# Nanobody design against curli assembly protein CsgC

The target is the curli assembly protein CsgC from Halomonadaceae, or possibly one domain of it.

Target sequence: MLINRKLKSWTAGLVIWLVAISAATAQDTFTQLGCQVIVKREGDYVIASGLIQASKPTRADYQLRALKIDATNSGTLEQSGSHNLQPGEPQETSRMTIKMAPTGWVEFHLQVSERLTGATCEADEIVSPM

The binder is a nanobody (VHH) of 116 residues.

Starting binder sequence: QVQLQESGGGLVQAGGSLRLSCAASGNTRGIVGMGWYRQAPGKEREFVAGIFGGWTDYADSVKGRFTISRDNAKNTVYLQMNSLKPEDTAVYYCAADLEDSPDLYWGQGTQVTVSS

Backbone model:
């Protein structure tokens, strides 16, 4: 199962952001949230989680939703939670494990919001039929 | 459980200044961030300024005019509002982020009215 190319391009973008945001002096007035969906297909299962990071200390709430569509069945799964974030310390959400047919689809939507400011980050990932 | 008490709102002419205060009481040891939101009539509540972990953040519309500060010994956050404009008219709400809470705690709000 090959799931790496889209995730790695997102990860490379995050690394660029960290480098572009050089170590700012204390009291940086802008938080940059980064988020992506990590997906791995193993046999009949799709395993997914969110990866969340911030350019300064903050607290973020997340919601990871999955919409599964099979030939005879469709459904949604949702999980939510929060993480305290520190610069350079990305946090992974709890993982979802979804059983799906080879002809099925699953669409993931990750929404992250910084609790105190309301700033958001959204990421999507699609696992297409084999 | 935390209680938030705002003060310092009022009526001021454009170009003037006000200083808002928000005192936290109760179980305040878990407060990890504090800030200010505002809500104008017919609009959604919006972020104004906040302090988390010693770092400050501001909405673009208030940068350079408003300054947030915190007195940790008193568990009080202040919002110094300078060069006030009529569009700053709103109810200003204090918010507190507690480490073990799923949601922000909110004060009752204080009215700020800026006349032209």
């Amino acid at each position: 199962m090959l799931i790496n190319r889209k995730l790695k391009s997102w990860t490379a973008g995050l690394v660029i952001w960290l480098v572009a945001i050089s170590a700012a002096t204390a009291q940086d007035t802008f938080t940059q949230l980064g988020c992506q969906v990590i997906v791995k297909r193993e046999g009949d299962y799709v395993i997914a989680s969110g990866l969340i990071q911030a350019s300064k200390p903050t607290r973020a709430d997340y919601q990871l939703r999955a919409l599964k569509i099979d030939a005879t069945n469709s459904g949604t799964l949702e999980q939510s939670g929060s993480h305290n974030l520190q610069p350079g310390e990305p946090q992974e959400t709890s993982r979802m494990t979804i059983k799906m047919a080879p002809t099925g689809w699953v669409e993931f939507h990750l929404q992250v919001s910084e609790r105190l400011t309301g700033a958001t980050c959204e990421a999507d990932e699609i696992v297409s039929p084999m | 459980q935390v209680q938030l008490q705002e003060s310092g709102g009022g009526l001021v002419q454009a170009g003037g200044s006000l200083r808002l205060s928000c005192a936290a009481s109760g179980n305040t040891r878990g407060i990890v961030g504090m800030g200010w939101y505002r809500q104008a009539p017919g609009k959604e509540r919006e972020f104004v300024a906040g302090i988390f972990g010693g770092w400050t953040d501001y909405a673009d519309s208030v940068k350079g005019r408003f300054t947030i500060s915190r007195d940790n010994a008193k568990n009080t956050v202040y919002l110094q509002m300078n060069s006030l404009k009529p569009e700053d008219t709103a109810v200003y709400y204090c918010a507190a982020d507690l480490e073990d809470s799923p949601d922000l705690y909110w004060g009752q709000g204080t009215q700020v009215t800026v006349s032209s």

The site spans three stretches of the target: Q27 to T31, K56 to R59, and E114 to T117, with N84 and Q86 nearby. It is mostly loop and strand, and offers both positive side chains (K56, R59, R115) and nonpolar ones (F30, P57, L116). Residues are numbered sequentially along each chain, not by an antibody scheme.

None of these binders has been made or assayed, and all structures and effects on binding are computed.

## 1. D103N

D103N ranks level with the starting design, which remains the current lead. In CDR3, aspartate and asparagine both only graze target R115, so the charge has little evident role. Binder S101 loses a backbone hydrogen bond to target R59 without apparent cost.

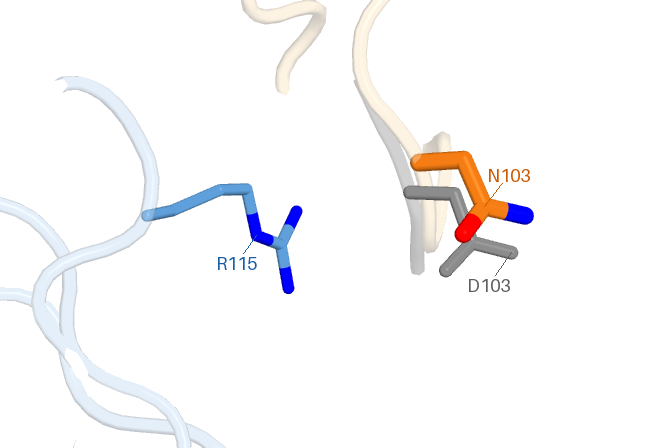
D103N beside target R115, with the old side chain in gray, the new one in orange and target residues in blue. Only one of the repeated predictions is pictured each time, with dashes for its possible hydrogen bonds; some don't hold up in repeat predictions, and the text doesn't count them.

## 2. M34V

M34V ranks higher and becomes the current lead. This CDR1 residue only brushes target L116 before and after, but the pose shifts: binder F52 now packs against L116, while binder D57 loses a hydrogen bond to target T31. The smaller valine may act indirectly, letting the nanobody settle more snugly around the leucine.

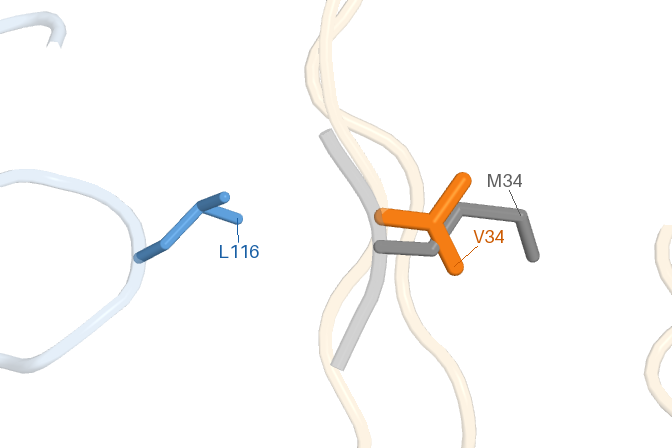
M34V with target L116.

## 3. V32L/G53D/W55S

V32L/G53D/W55S is superior by the score, and all three edits carry forward. Neither V32 nor G53 had a stable contact; now the longer L32 lies against target R59, and D53 accepts a hydrogen bond from target Q86. S55 keeps the tryptophan's contact with target P57 but gives up its packing on K56.

Elsewhere, binder F47 and D57 gain packing on target F30, and binder T56 gains a backbone hydrogen bond to K56, while the S101 bond to R59 is lost. The broader footprint may explain the gain, though no single edit can be credited.

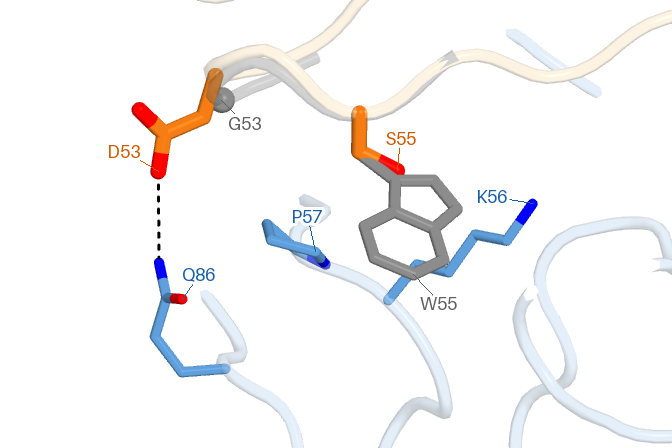
W55S and G53D with target K56, P57 and Q86, the old binder laid onto the new pose.

## 4. G33R/V34G/G35M

G33R/V34G/G35M ranks far below the current lead. The three original CDR1 residues lightly touch target L116, whereas the variant has no reliable pose from which to read contacts. Long side chains in place of two glycines may crowd the space around L116, and removing the valine could loosen the fold.

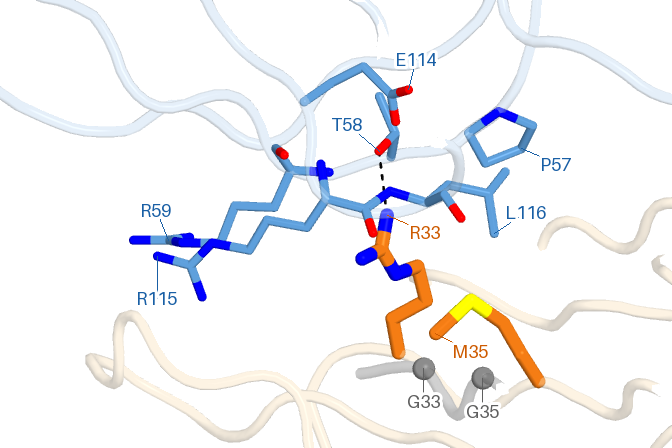
G33R and G35M with target P57, T58, R59, E114, R115 and L116.

## 5. G35M/F52N/Y58M

G35M/F52N/Y58M is expected to hurt badly, and its placement on the target is uncertain. In the current lead, F52 rests against target P57, T58, R59 and L116, a broad surface that a small polar asparagine is unlikely to cover. Binder Y58 only skims target F30. Because G35M also appears in the previous variant, crowding near L116 is another plausible cause.

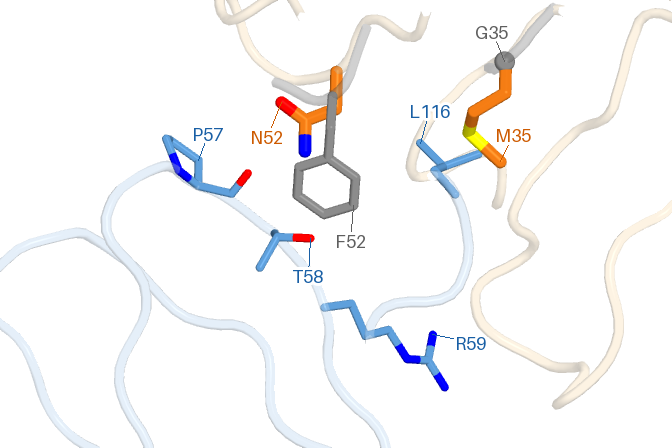
F52N and G35M with target P57, T58, R59 and L116, the variant laid onto the earlier design's pose.

## 6. G30S/L98V/D103H

With G30S/L98V/D103H the design ranks higher, making this the current lead. Binder position 30 stays without a stable contact, V98 grazes target R59 and R115 as the leucine did, and H103 gains a faint touch on R115.

Binder S101 regains its backbone hydrogen bond to R59, while E99 loses its own and D57 stops packing on target T117. These small exchanges do not clearly explain the improvement.

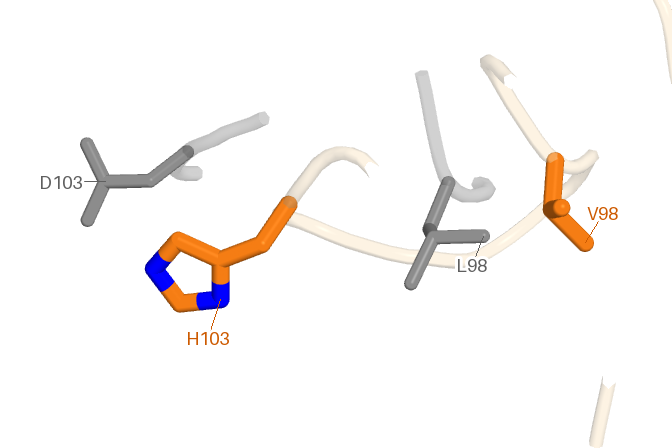
L98V and D103H, with no target residue close enough to be drawn.

## 7. S55I/D57R/S101W

S55I/D57R/S101W is far inferior by the score and yields no dependable pose. In the current lead, D57 packs on target F30 and T31, hydrogen-bonds to T31 and forms a salt bridge with K56. Arginine would bring bulk and a positive charge next to that lysine. The other edits enlarge serines that lie against target P57 (S55) and make backbone hydrogen bonds with R59 and R115 (S101), so any of the three could contribute.

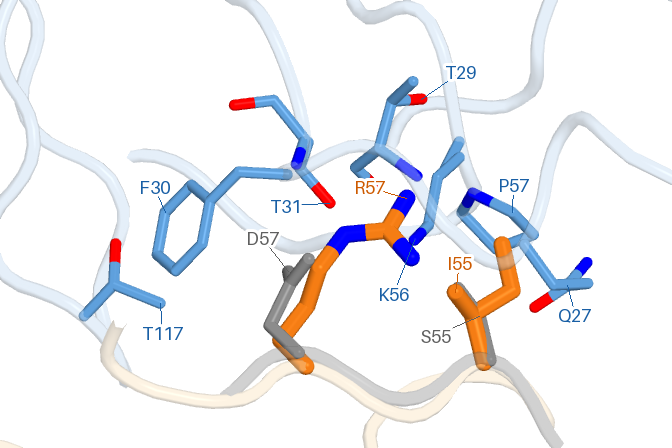
D57R and S55I with target Q27, T29, F30, T31, K56, P57 and T117, the variant laid onto the earlier design's pose.

## 8. L32F

On its own, L32F ranks lower. Phenylalanine still packs on target R59, but binder S101 loses its bond to R59 and binder L104 comes away from target R115. The larger, rigid ring may disturb how CDR3 meets the two arginines.

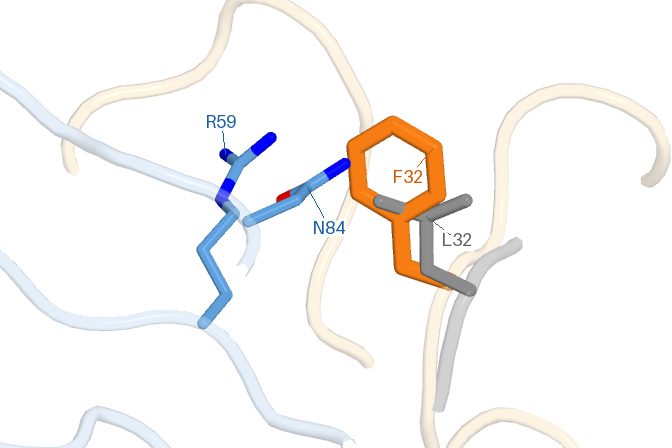
L32F with target R59 and N84.

## 9. I51V/S55D/H103D

I51V/S55D/H103D is expected to hurt substantially. V51 brushes target L116 as the isoleucine did, D55 still meets target P57, and D103 drops the faint contact with R115.

More changes elsewhere: binder L32 leaves R59, F47 leaves target F30, and framework K63 loses its hydrogen bond to the backbone of target D28, although D57 regains packing on T117. The interface appears to loosen at several points, with no one edit clearly responsible.

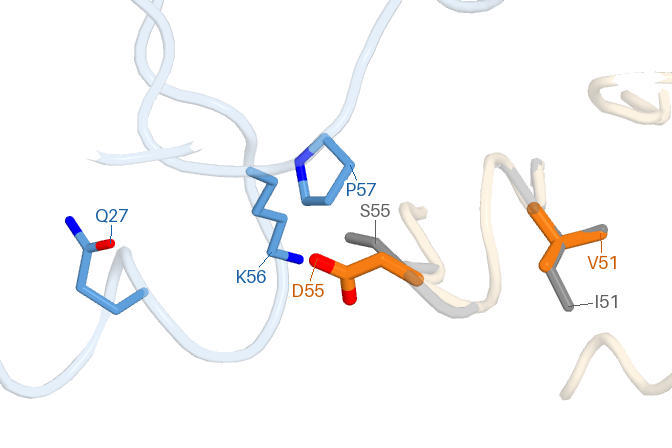
S55D and I51V with target Q27, K56 and P57.

## 10. G54S/T56I/V98T

The G54S/T56I/V98T variant ranks much lower. Binder position 54 has no stable contact either way, I56 keeps the backbone hydrogen bond to target K56, and T98 adds one to R59. The bonds from binder D53 to Q86 and from S101 to R59 disappear, as does the unfavorable closeness of D57 to target E114. These contacts hardly explain so large a drop; CDR2 may need the backbone freedom of glycine at 54.

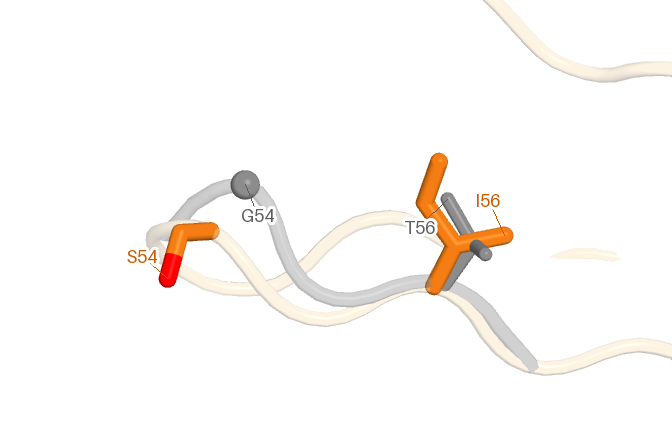
T56I and G54S, the old binder laid onto the new pose, with no target residue close enough to be drawn.

## 11. A95M

A95M is inferior to the current lead by the score. Methionine, at the base of CDR3, packs on target L116, which alanine scarcely reached. However, binder F47 and F52 both lose that leucine, and D97 loses its salt bridge with target R59. The added bulk seems to displace better contacts than it makes.

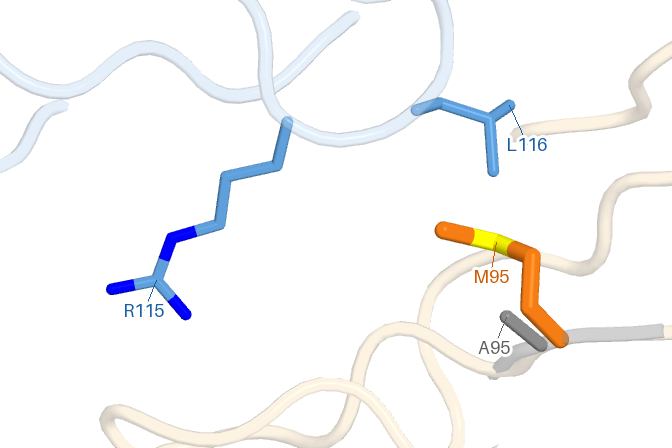
A95M with target R115 and L116.

## 12. L32P

L32P leaves the ranking essentially unchanged and is not kept. Proline gives up the packing on target R59, and binder D53 loses its hydrogen bond to Q86. Neither contact therefore looks essential. Together with L32F, this suggests that position 32 tolerates less bulk more readily than more.

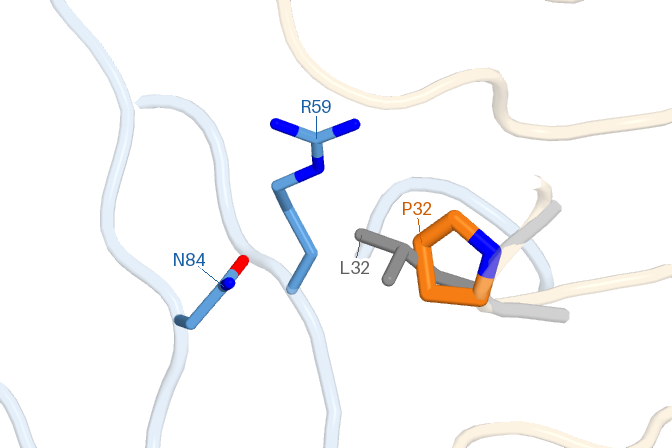
L32P with target R59 and N84.

## 13. G33W/S55L/V98Y

G33W/S55L/V98Y ranks far lower, with no trustworthy pose. Each edit enlarges a residue close to the target: G33 by L116, S55 on P57, and V98 by R59 and R115. Crowding is a reasonable inference, although position 55 held a tryptophan in the starting design, so size there is unlikely to be the whole explanation.

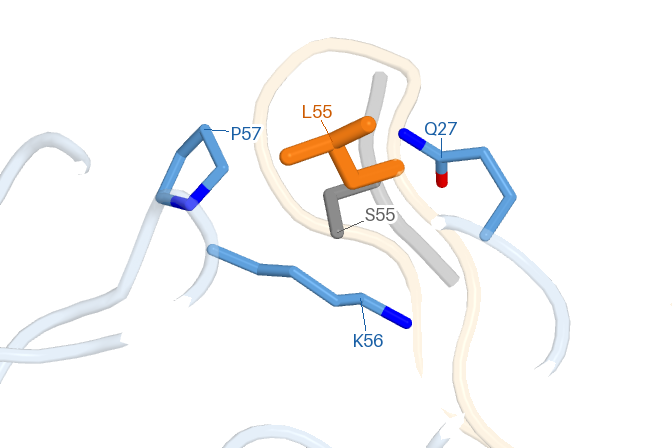
S55L with target Q27, K56 and P57, the variant laid onto the earlier design's pose.

## 14. D57N/E99R/H103G

By the score, D57N/E99R/H103G is on a par with the current lead, which stays. N57 keeps the hydrogen bonds to target T31 and the packing on F30, and packs on T117 instead of T31. It loses both the salt bridge with K56 and the like-charge approach to E114, changes that may cancel. Binder positions 99 and 103 still only graze R59 and R115, respectively, which may be why even a charge reversal at 99 is tolerated.

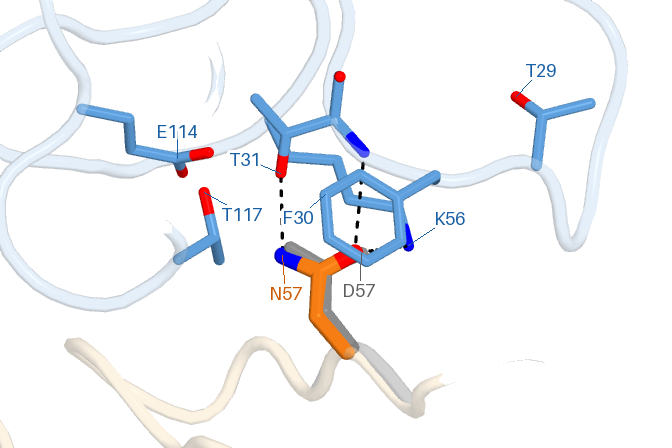
D57N with target T29, F30, T31, K56, E114 and T117.

## 15. G33L/D57V/S101D

G33L/D57V/S101D is expected to hurt greatly, and no pose is reliably predicted. Unlike aspartate or asparagine, a valine side chain at 57 cannot hydrogen-bond to target T31. L33 again adds bulk near L116, and D101 alters the residue whose backbone bonds involve R59 and R115. Their separate effects are unknown.

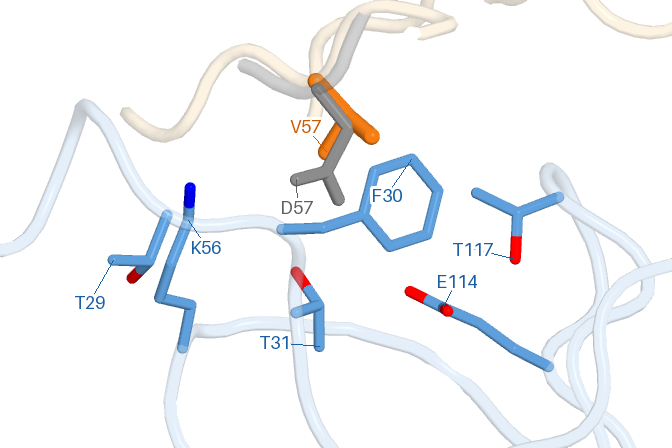
D57V with target T29, F30, T31, K56, E114 and T117, the variant laid onto the earlier design's pose.

## 16. P102N

P102N is expected to make little difference and is not adopted. Both residues make only glancing contact with target R115, and the other contacts hold, so CDR3 does not seem to need proline's rigidity here.

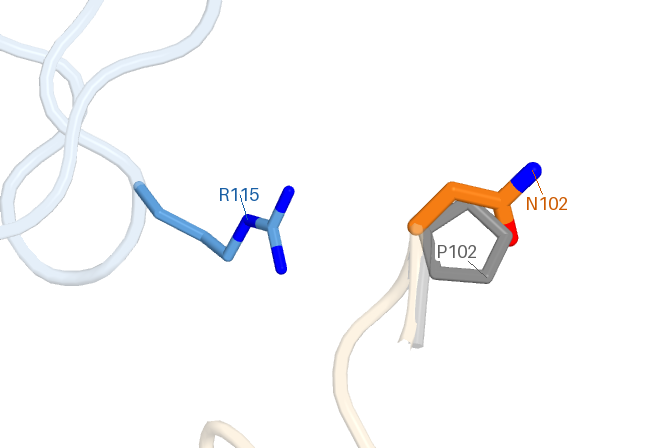
P102N with target R115.

## 17. L32M/V34L/G54I

L32M/V34L/G54I is markedly inferior by the score. M32 only skims target R59, L34 still grazes L116, and I54 finds no stable partner. Binder F52 loses L116, and the D53 bond to Q86 and the S101 bond to R59 are gone. A larger residue at 34 may undo the packing gained with M34V, and replacing G54 may again strain CDR2.

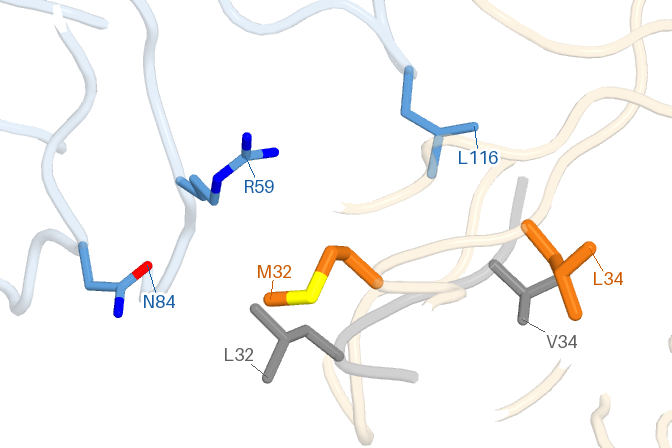
L32M and V34L with target R59, N84 and L116.

## The resulting design

The best design is variant 6, carrying G30S/V32L/M34V/G53D/W55S/L98V/D103H. It ranks far higher than the start, and its predicted interface is moderately confident.

Final binder sequence: QVQLQESGGGLVQAGGSLRLSCAASGNTRSILGVGWYRQAPGKEREFVAGIFDGSTDYADSVKGRFTISRDNAKNTVYLQMNSLKPEDTAVYYCAADVEDSPHLYWGQGTQVTVSS

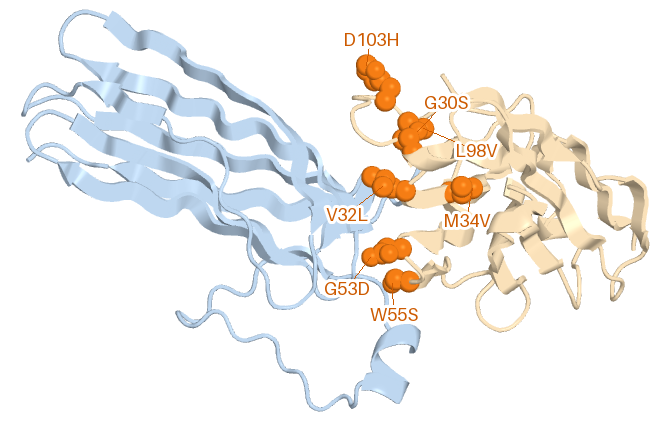
The whole final complex, with the target in pale blue, the binder in pale orange and the side chains that differ from the start as orange spheres.

## What the target wants from a binder

The predictions favor aromatic side chains around target L116, supplied by binder Y37, F47 and F52. Y37 also hydrogen-bonds to the leucine's backbone, F47 reaches F30 and T117, and F52 covers P57 to R59. Valine at 34 and alanine at 95 appear to leave room for this packing, and each is preferred to methionine.

Target R59 and R115 are met by an acid at binder 97 and backbone hydrogen bonds involving S101, with L32 and L104 packing alongside. At 57, the predictions favor a compact polar residue, aspartate or asparagine, that bonds to target T31. Binder positions 99, 102 and 103 look permissive.

An aromatic ring at 32 is best avoided. Every variant replacing binder G33, G35, G54, S55 or S101 also ranks far lower, though always with other edits present, so keeping these residues small is the cautious reading of the predictions.